# Recognition of a strand edge on an eL8-family protein by a nanobody

The site studied here posed a mixed chemical problem. A binder had to satisfy the backbone hydrogen bonds of an exposed strand, cover the nonpolar side chains around it, and accommodate flanking helices that presented glutamates on one side and a lysine on the other. The target was a ribosomal protein eL8/eL30/eS12/Gadd45 domain-containing protein from Eubacteriales. Nothing was measured in a laboratory: structures and outcomes alike were computed predictions.

Target sequence: MTKWRRNCWLMNDRLLSLLGLARRAGRLSLGNDPVLSSMEEGKVKLVLVCPDLSQRTLKGIESRAEAFGVPLVTIEQTMDQVSMSLGKRCGVLALNDEGFARKALTLTKTNGEDLII

Starting nanobody: DVQLVESGGGLVQPGGSLRLSCAASGFTFSDYGMGWFRQAPGKEREFIGAISSSGDRTYYAVSEKGRFTISRDNSKNTLYLQMNSLRPEDTAVYYCAALHPYIIYARGPEFYDYWGQGTLVTVSS

Computed backbone of the complex, before any changes:
Amino acid sequence: MTKWRRNCWLMNDRLLSLLGLARRAGRLSLGNDPVLSSMEEGKVKLVLVCPDLSQRTLKGIESRAEAFGVPLVTIEQTMDQVSMSLGKRCGVLALNDEGFARKALTLTKTNGEDLII
Amino acid sequence: DVQLVESGGGLVQPGGSLRLSCAASGFTFSDYGMGWFRQAPGKEREFIGAISSSGDRTYYAVSEKGRFTISRDNSKNTLYLQMNSLRPEDTAVYYCAALHPYIIYARGPEFYDYWGQGTLVTVSS
């Protein structure tokens, strides 16, 4: 596979594309502090964390998600992949809309669940 | 076939203790976070708590903090709920459930893929 074709696969990532749409719709919070703020406002429907997020930040997000009853998922995309697609390097994101959250969960299931029947 | 089978329910006096078990089969238990729920007569199904796939993290509803302990033994494919200082309001059918993979934490029952049929706990004098 050529380097160009690898980049095309990254640019066509269905979850990252959905997050881009959510951002343009004003329904995505990016980064630890905006996500925590959105949770406190009661806006958040789903929190997503990158696998390379620091343990310290993850523990903080877990504690707040538990306190506010907000579902929390890990995604396969790294902080660098998020940066390339969304233009901001972050390891914590929040979807503030039920429709986007439900679609994101489906895409997360597809990435990990296609082999479980 | 996926199966979750709860056991250990029964009649217990107020202030008593009870340990529930949930035997899992038909899937790779160690890949799944697990949760406990309960449903009292005439009420909505209520989240009690959850445990990560490895067992290194537990999460509890605020109302249950300190009285209930969730644990798991991945070598026996078994989830546990230790309930202490039981009260009449703890009377309910108790369910175990398997959390969808990649979800670290969720309270909503819609995030759980597999469910047991429940075990009745009655707390009465």
């Amino acid at each position: 596979m050529t380097k160009w074709r690898r980049n095309c696969w990254l640019m066509n990532d269905r979850l990252l594309s959905l997050l881009g749409l959510a951002r343009r719709a004003g329904r995505l919070s990016l980064g630890n502090d905006p996500v925590l703020s959105s949770m406190e406002e009661g806006k958040v429907k789903l929190v997503l964390v990158c696998p390379d997020l620091s343990q310290r930040t993850l523990k903080g997000i877990e504690s707040r998600a538990e306190a506010f009853g907000v579902p929390l998922v890990t995604i396969e995309q790294t902080m660098d992949q998020v940066s390339m697609s969304l233009g901001k390097r972050c390891g914590v994101l929040a979807l503030n809309d039920e429709g986007f959250a439900r679609k994101a969960l489906t895409l997360t299931k597809t990435n990990g669940e296609d082999l479980i029947i | 076939d996926v199966q979750l089978v709860e056991s250990g329910g029964g009649l217990v006096q107020p202030g008593g203790s009870l340990r529930l078990s949930c035997a899992a089969s038909g899937f790779t238990f160690s890949d799944y976070g697990m949760g406990w729920f309960r449903q009292a007569p005439g009420k909505e199904r209520e989240f009690i708590g959850a445990i990560s796939s490895s067992g290194d993290r537990t999460y509890y509803a605020v109302s249950e903090k300190g009285r209930f302990t969730i644990s798991r033994d991945n070598s026996k494919n078994t989830l546990y709920l230790q309930m202490n200082s039981l009260r009449p309001e703890d009377t309910a059918v108790y369910y175990c459930a398997a959390l969808h993979p990649y979800i670290i934490y969720a309270r909503g029952p819609e995030f759980y893929d597999y469910w047991g049929q429940g075990t009745l706990v009655t707390v009465s004098s």

Numbering is sequential along each chain rather than by antibody convention, and residues belong to the binder unless marked as the target's. Initially, the nanobody's CDR3 loop lay along the strand, with backbone hydrogen bonds from Y102 to target T74 and from I104 and Y105 to target L72. On the flanks, R57 paired with target E62, and D113 with target K109. Each candidate carried script-chosen swaps made on the baseline, the best design so far, and was compared with it.

## 1. Y105→L/R107→K

The Y105→L/R107→K candidate ranked far worse than the starting design. Y105 had rested against target A65, E66, G69 and V70, while R107 hydrogen-bonded to the backbone of target E66. The variant could not be placed reliably, so the effects of losing the ring and the guanidinium group remained unresolved.

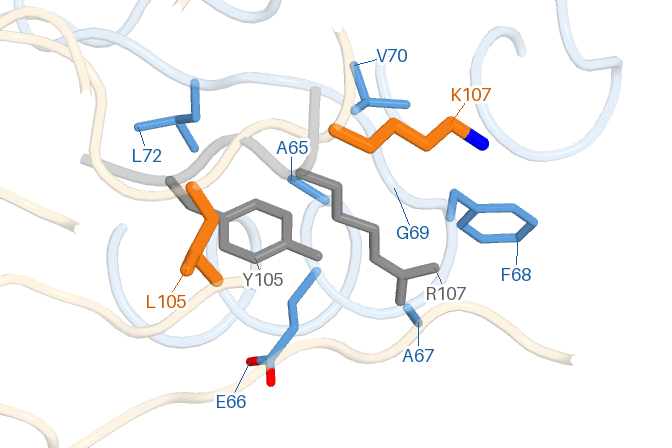
Y105→L/R107→K near target A65, E66, G69 and V70, with old side chains gray, new ones orange and target residues blue. In every panel, a dashed line is a polar contact in that particular model; the text counts only contacts that most of the models share.

## 2. Y59→K/R107→Q

With Y59→K/R107→Q, computed binding went down sharply. Y59, in CDR2, had leaned on target E66, the residue whose backbone R107 engaged. Although lysine might seem suited to a glutamate, no dependable complex emerged, and neither swap could be blamed alone.

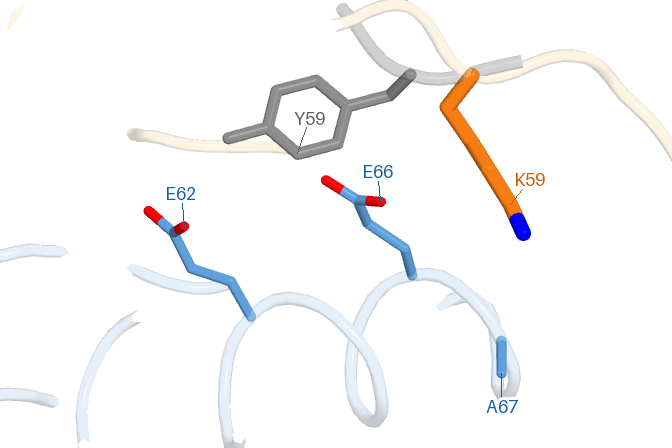
Y59→K beside target E62, E66 and A67.

## 3. H100→Y/Y102→L

H100→Y/Y102→L was predicted to boost binding and became the baseline. Y100 lay against target K109, as histidine had. L102 preserved the backbone bond and packing with target T74, but exchanged a hydrogen bond to target E76 and contact with target G112 for contact with target T108. Closer nonpolar packing at either position may have helped.

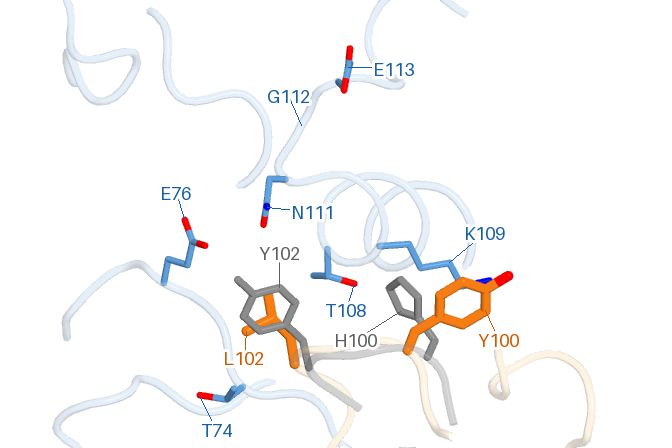
H100→Y/Y102→L among target T74, E76, T108 and K109.

## 4. S52→N/I103→V

Predicted affinity was higher with S52→N/I103→V, and both swaps were kept. Position 52, in CDR2, had no persistent contact with the target before or after. V103, a carbon shorter than isoleucine but still β-branched and suited to a strand, continued to touch target V73. These contacts did not explain the gain.

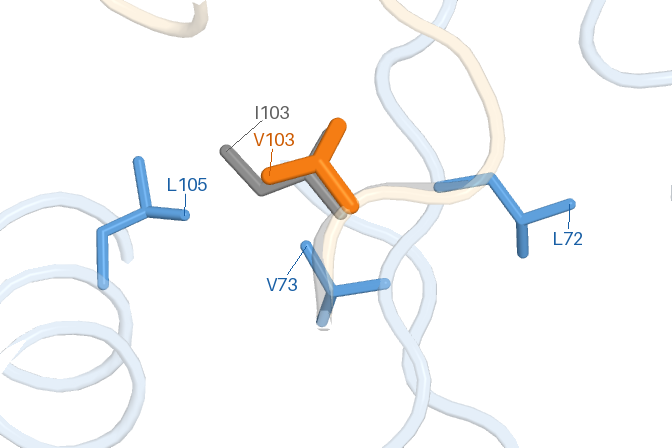
I103→V near target L72, V73 and L105.

## 5. L102→R/Y112→F

L102→R/Y112→F ranked better and was carried forward. R102 retained leucine's contacts, adding a salt bridge to target E76 and hydrogen bonds to target N111 and the backbone of target T108. Position 112 stayed clear of the interface, while I104, A106 and R107 lost packing against target V73, P71 and G69, respectively. Arginine's reach and charge offered a plausible explanation, although that swap was not tested alone.

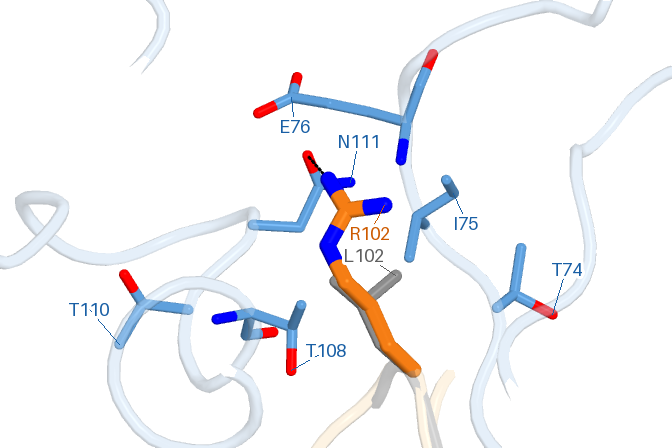
L102→R beside target T74, E76, T108 and N111.

## 6. R57→I/D113→I

R57→I/D113→I was predicted to diminish binding and was dropped. In this baseline, R57 formed salt bridges with target E62 and E66, whereas isoleucine only grazed the former. Neither residue at 113 engaged the target consistently, and R102 lost its hydrogen bond to target N111. Removing a positive charge from beside the acidic helix was a likely cost.

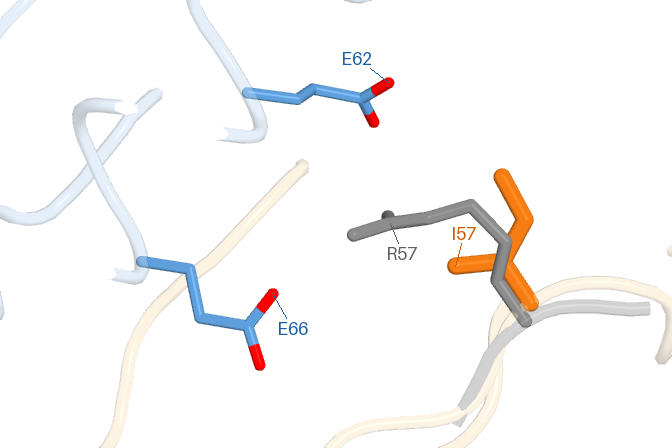
R57→I facing target E62 and E66.

## 7. V103→W/F111→I

For V103→W/F111→I, predicted affinity was far lower. V103 had sat against target V73, and F111 had covered target P71 and L105. No trustworthy arrangement was obtained for the variant. Tryptophan may have crowded the paired strands, or isoleucine may have covered the nonpolar patch poorly.

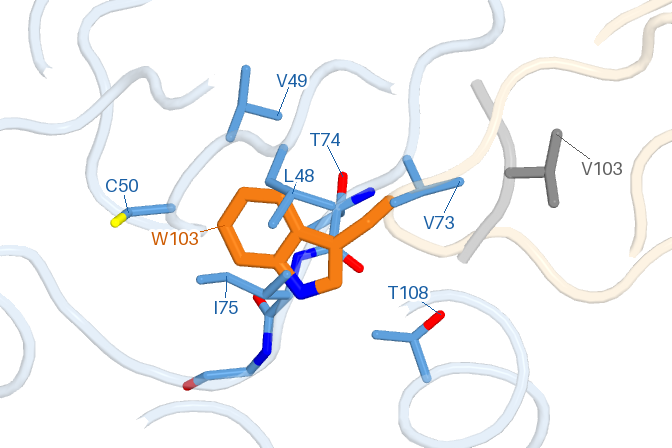
V103→W, laid onto the earlier design's pose, near target V49, V73, I75 and T108.

## 8. Y105→G

The single swap Y105→G ranked far worse. It removed the ring that lay across target A65, E66, G69 and V70, and left the binder's placement uncertain. Glycine could in principle still form the backbone bond to target L72, so the loss probably reflected missing side-chain packing, a more flexible loop, or both.

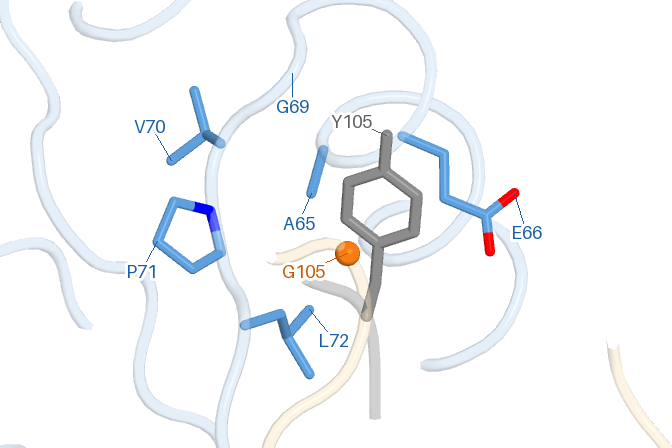
Y105→G beside target A65, E66, G69, V70 and L72.

## 9. Y100→N

Computed binding went up with Y100→N, which entered the baseline. Asparagine remained against target K109, and D113 regained the salt bridge to that lysine seen in the starting design. The smaller side chain may have left the charged pair room to meet.

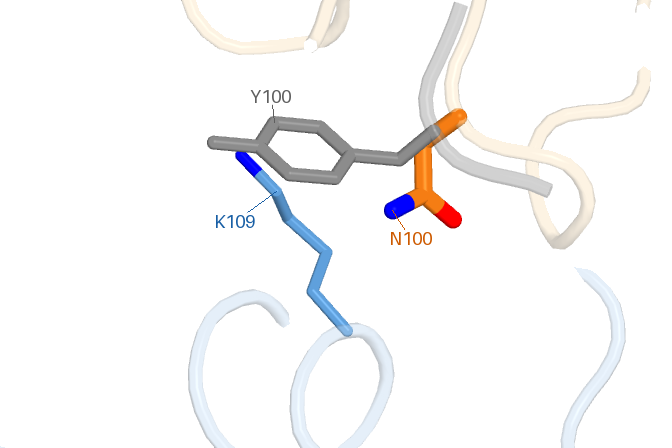
Y100→N next to target K109.

## 10. V103→I/Y105→G

V103→I/Y105→G was predicted to diminish binding greatly. The contacts of V103 with target V73 and of Y105 with the end of the acidic helix gave way to no credible complex. Isoleucine had been accommodated in the starting design, whereas glycine alone had been damaging, which pointed to position 105.

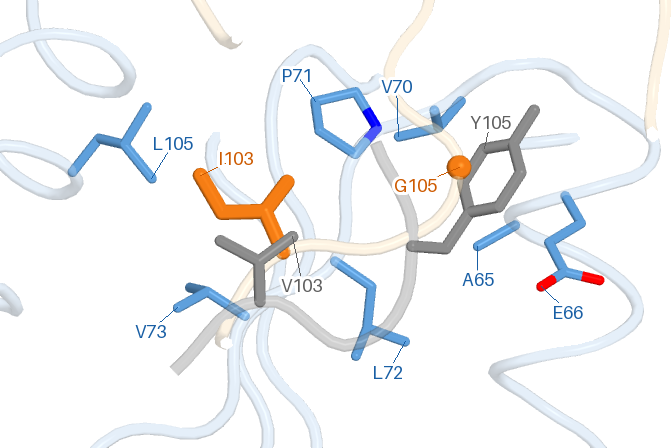
V103→I/Y105→G near target A65, E66, L72 and V73.

## 11. Y105→W/F111→P

The Y105→W/F111→P candidate ranked far worse than the baseline. It altered both the ring beside target A65 and E66 and the ring over target P71 and L105, and its position on the target was unresolved. The indole may have been too bulky, or proline may have distorted CDR3.

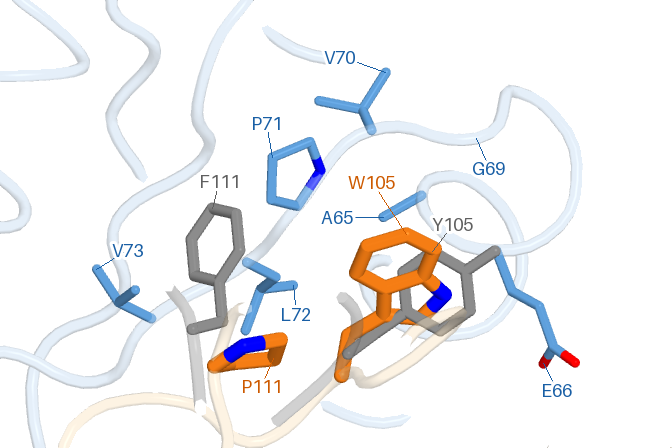
Y105→W/F111→P around target A65, E66, P71 and V73.

## 12. R102→Y/A106→G

Predicted affinity was essentially unchanged by R102→Y/A106→G, so the baseline stood. Tyrosine kept the backbone bond and the packing along target T74, E76 and T108, with a hydrogen bond to that glutamate replacing the salt bridge. The bond to target N111, the faint touch of A106 on target P71 and the pairing of D113 with target K109 disappeared. A long, neutral hydrogen-bond donor apparently could stand in for arginine here.

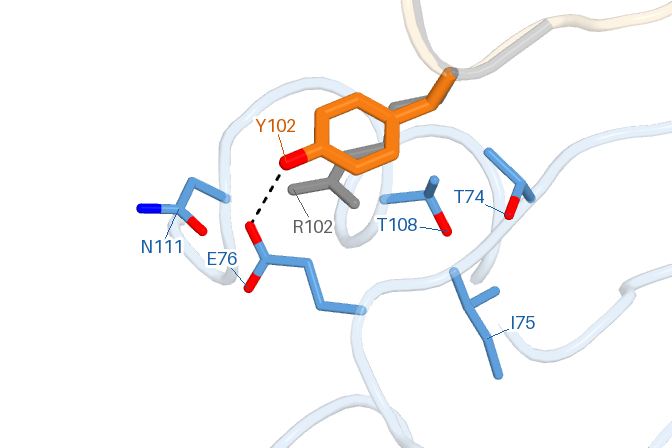
R102→Y among target T74, E76, T108 and N111.

## 13. Y105→K

With Y105→K, computed binding went down steeply. Lysine kept the backbone bond to target L72 and formed salt bridges with target E62 and E66, while A106 settled against target P71. However, tyrosine's packing across target A65, E66, G69 and V70 was gone. Exposed charge pairs, which compete with water, seemed a poor substitute for a broad aromatic contact.

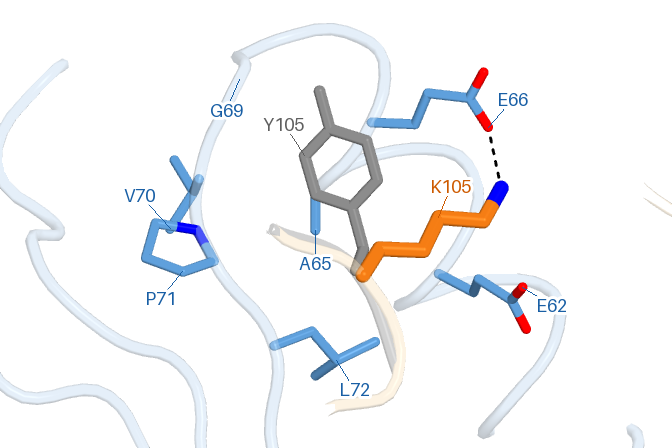
Y105→K beside target E62, A65, E66 and L72.

## 14. S54→D

S54→D ranked about level with the baseline and was not adopted. Neither serine nor aspartate made lasting contact with the target, consistent with a CDR2 position outside the interface.

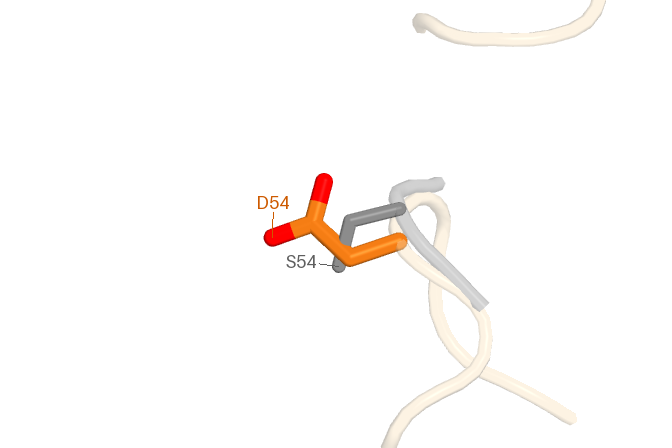
S54→D, with no target residue close enough to be drawn.

## 15. R102→S/E110→L

Predicted affinity was much lower for R102→S/E110→L. Serine still paired with target T74 but no longer reached target E76, T108 or N111. L110 kept the backbone hydrogen bond to target K109 and added packing against the target's own R102 and L105. The shortened side chain at 102 was a plausible cause, though a cost at 110 could not be excluded.

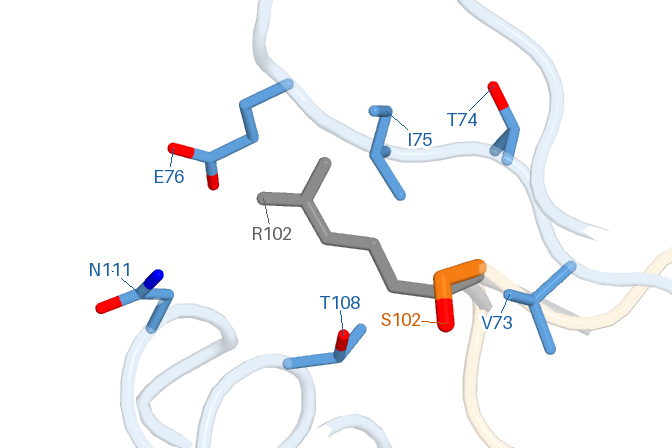
R102→S near target T74, E76, T108 and N111.

## 16. Y105→F/D113→R

Y105→F/D113→R ranked worse and was set aside. Phenylalanine reproduced tyrosine's contacts, whereas R113 gave up the salt bridge to target K109 and merely brushed target D114. Hydrogen bonds from R102 to target N111 and from E110 to target K109 also vanished, although R107 regained its bond to the backbone of target E66. Charge reversal near the lysine seemed the likelier cause, but was not isolated.

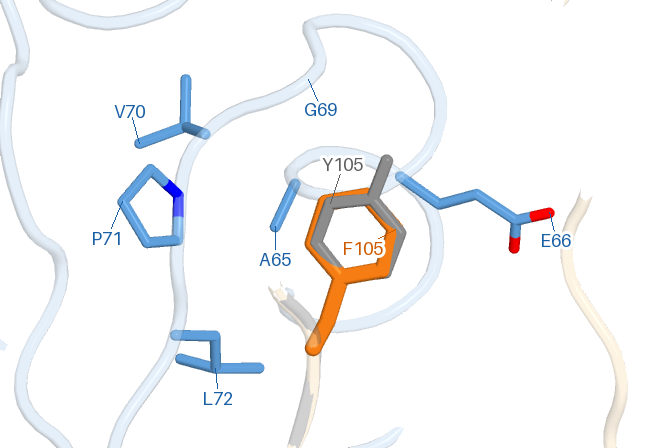
Y105→F beside target A65, E66, G69 and V70.

## The resulting design and the preferences of the site

The best design overall was candidate 9, which carried S52→N/H100→N/Y102→R/I103→V/Y112→F and ranked far better than the start.

Final nanobody: DVQLVESGGGLVQPGGSLRLSCAASGFTFSDYGMGWFRQAPGKEREFIGAINSSGDRTYYAVSEKGRFTISRDNSKNTLYLQMNSLRPEDTAVYYCAALNPRVIYARGPEFFDYWGQGTLVTVSS

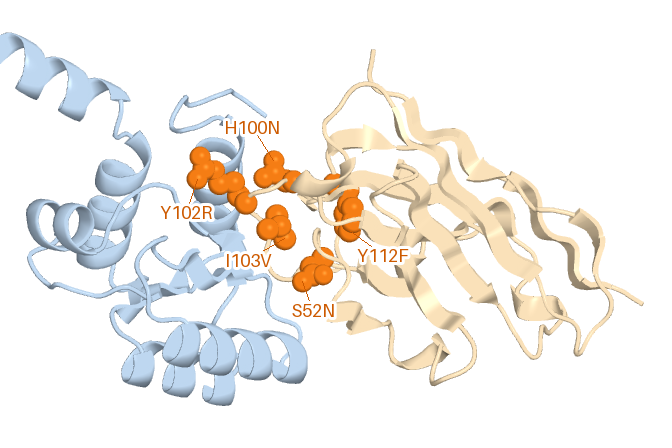
The final complex, with the target pale blue, the binder pale orange and side chains that differ from the start as orange spheres.

The predictions favored a CDR3 whose backbone paired with target L72 and T74, supported by nonpolar side chains: a compact V103 against target V73, I104 against target L72, and F111 over target P71 and L105. Tyrosine at 105 was the clearest preference, since glycine and lysine each sharply lowered computed binding on their own. Phenylalanine preserved its contacts but was never tested separately.

Around this core, the predictions favored a long side chain at 102 able to bond to target E76, and asparagine over tyrosine at 100. Complementary charges completed the interface, with R57 facing target E62 and D113 facing target K109. Paired swaps argued, less conclusively, against removing those charges, shortening 102 to serine, enlarging 103 to tryptophan, or replacing Y59, R107 or F111.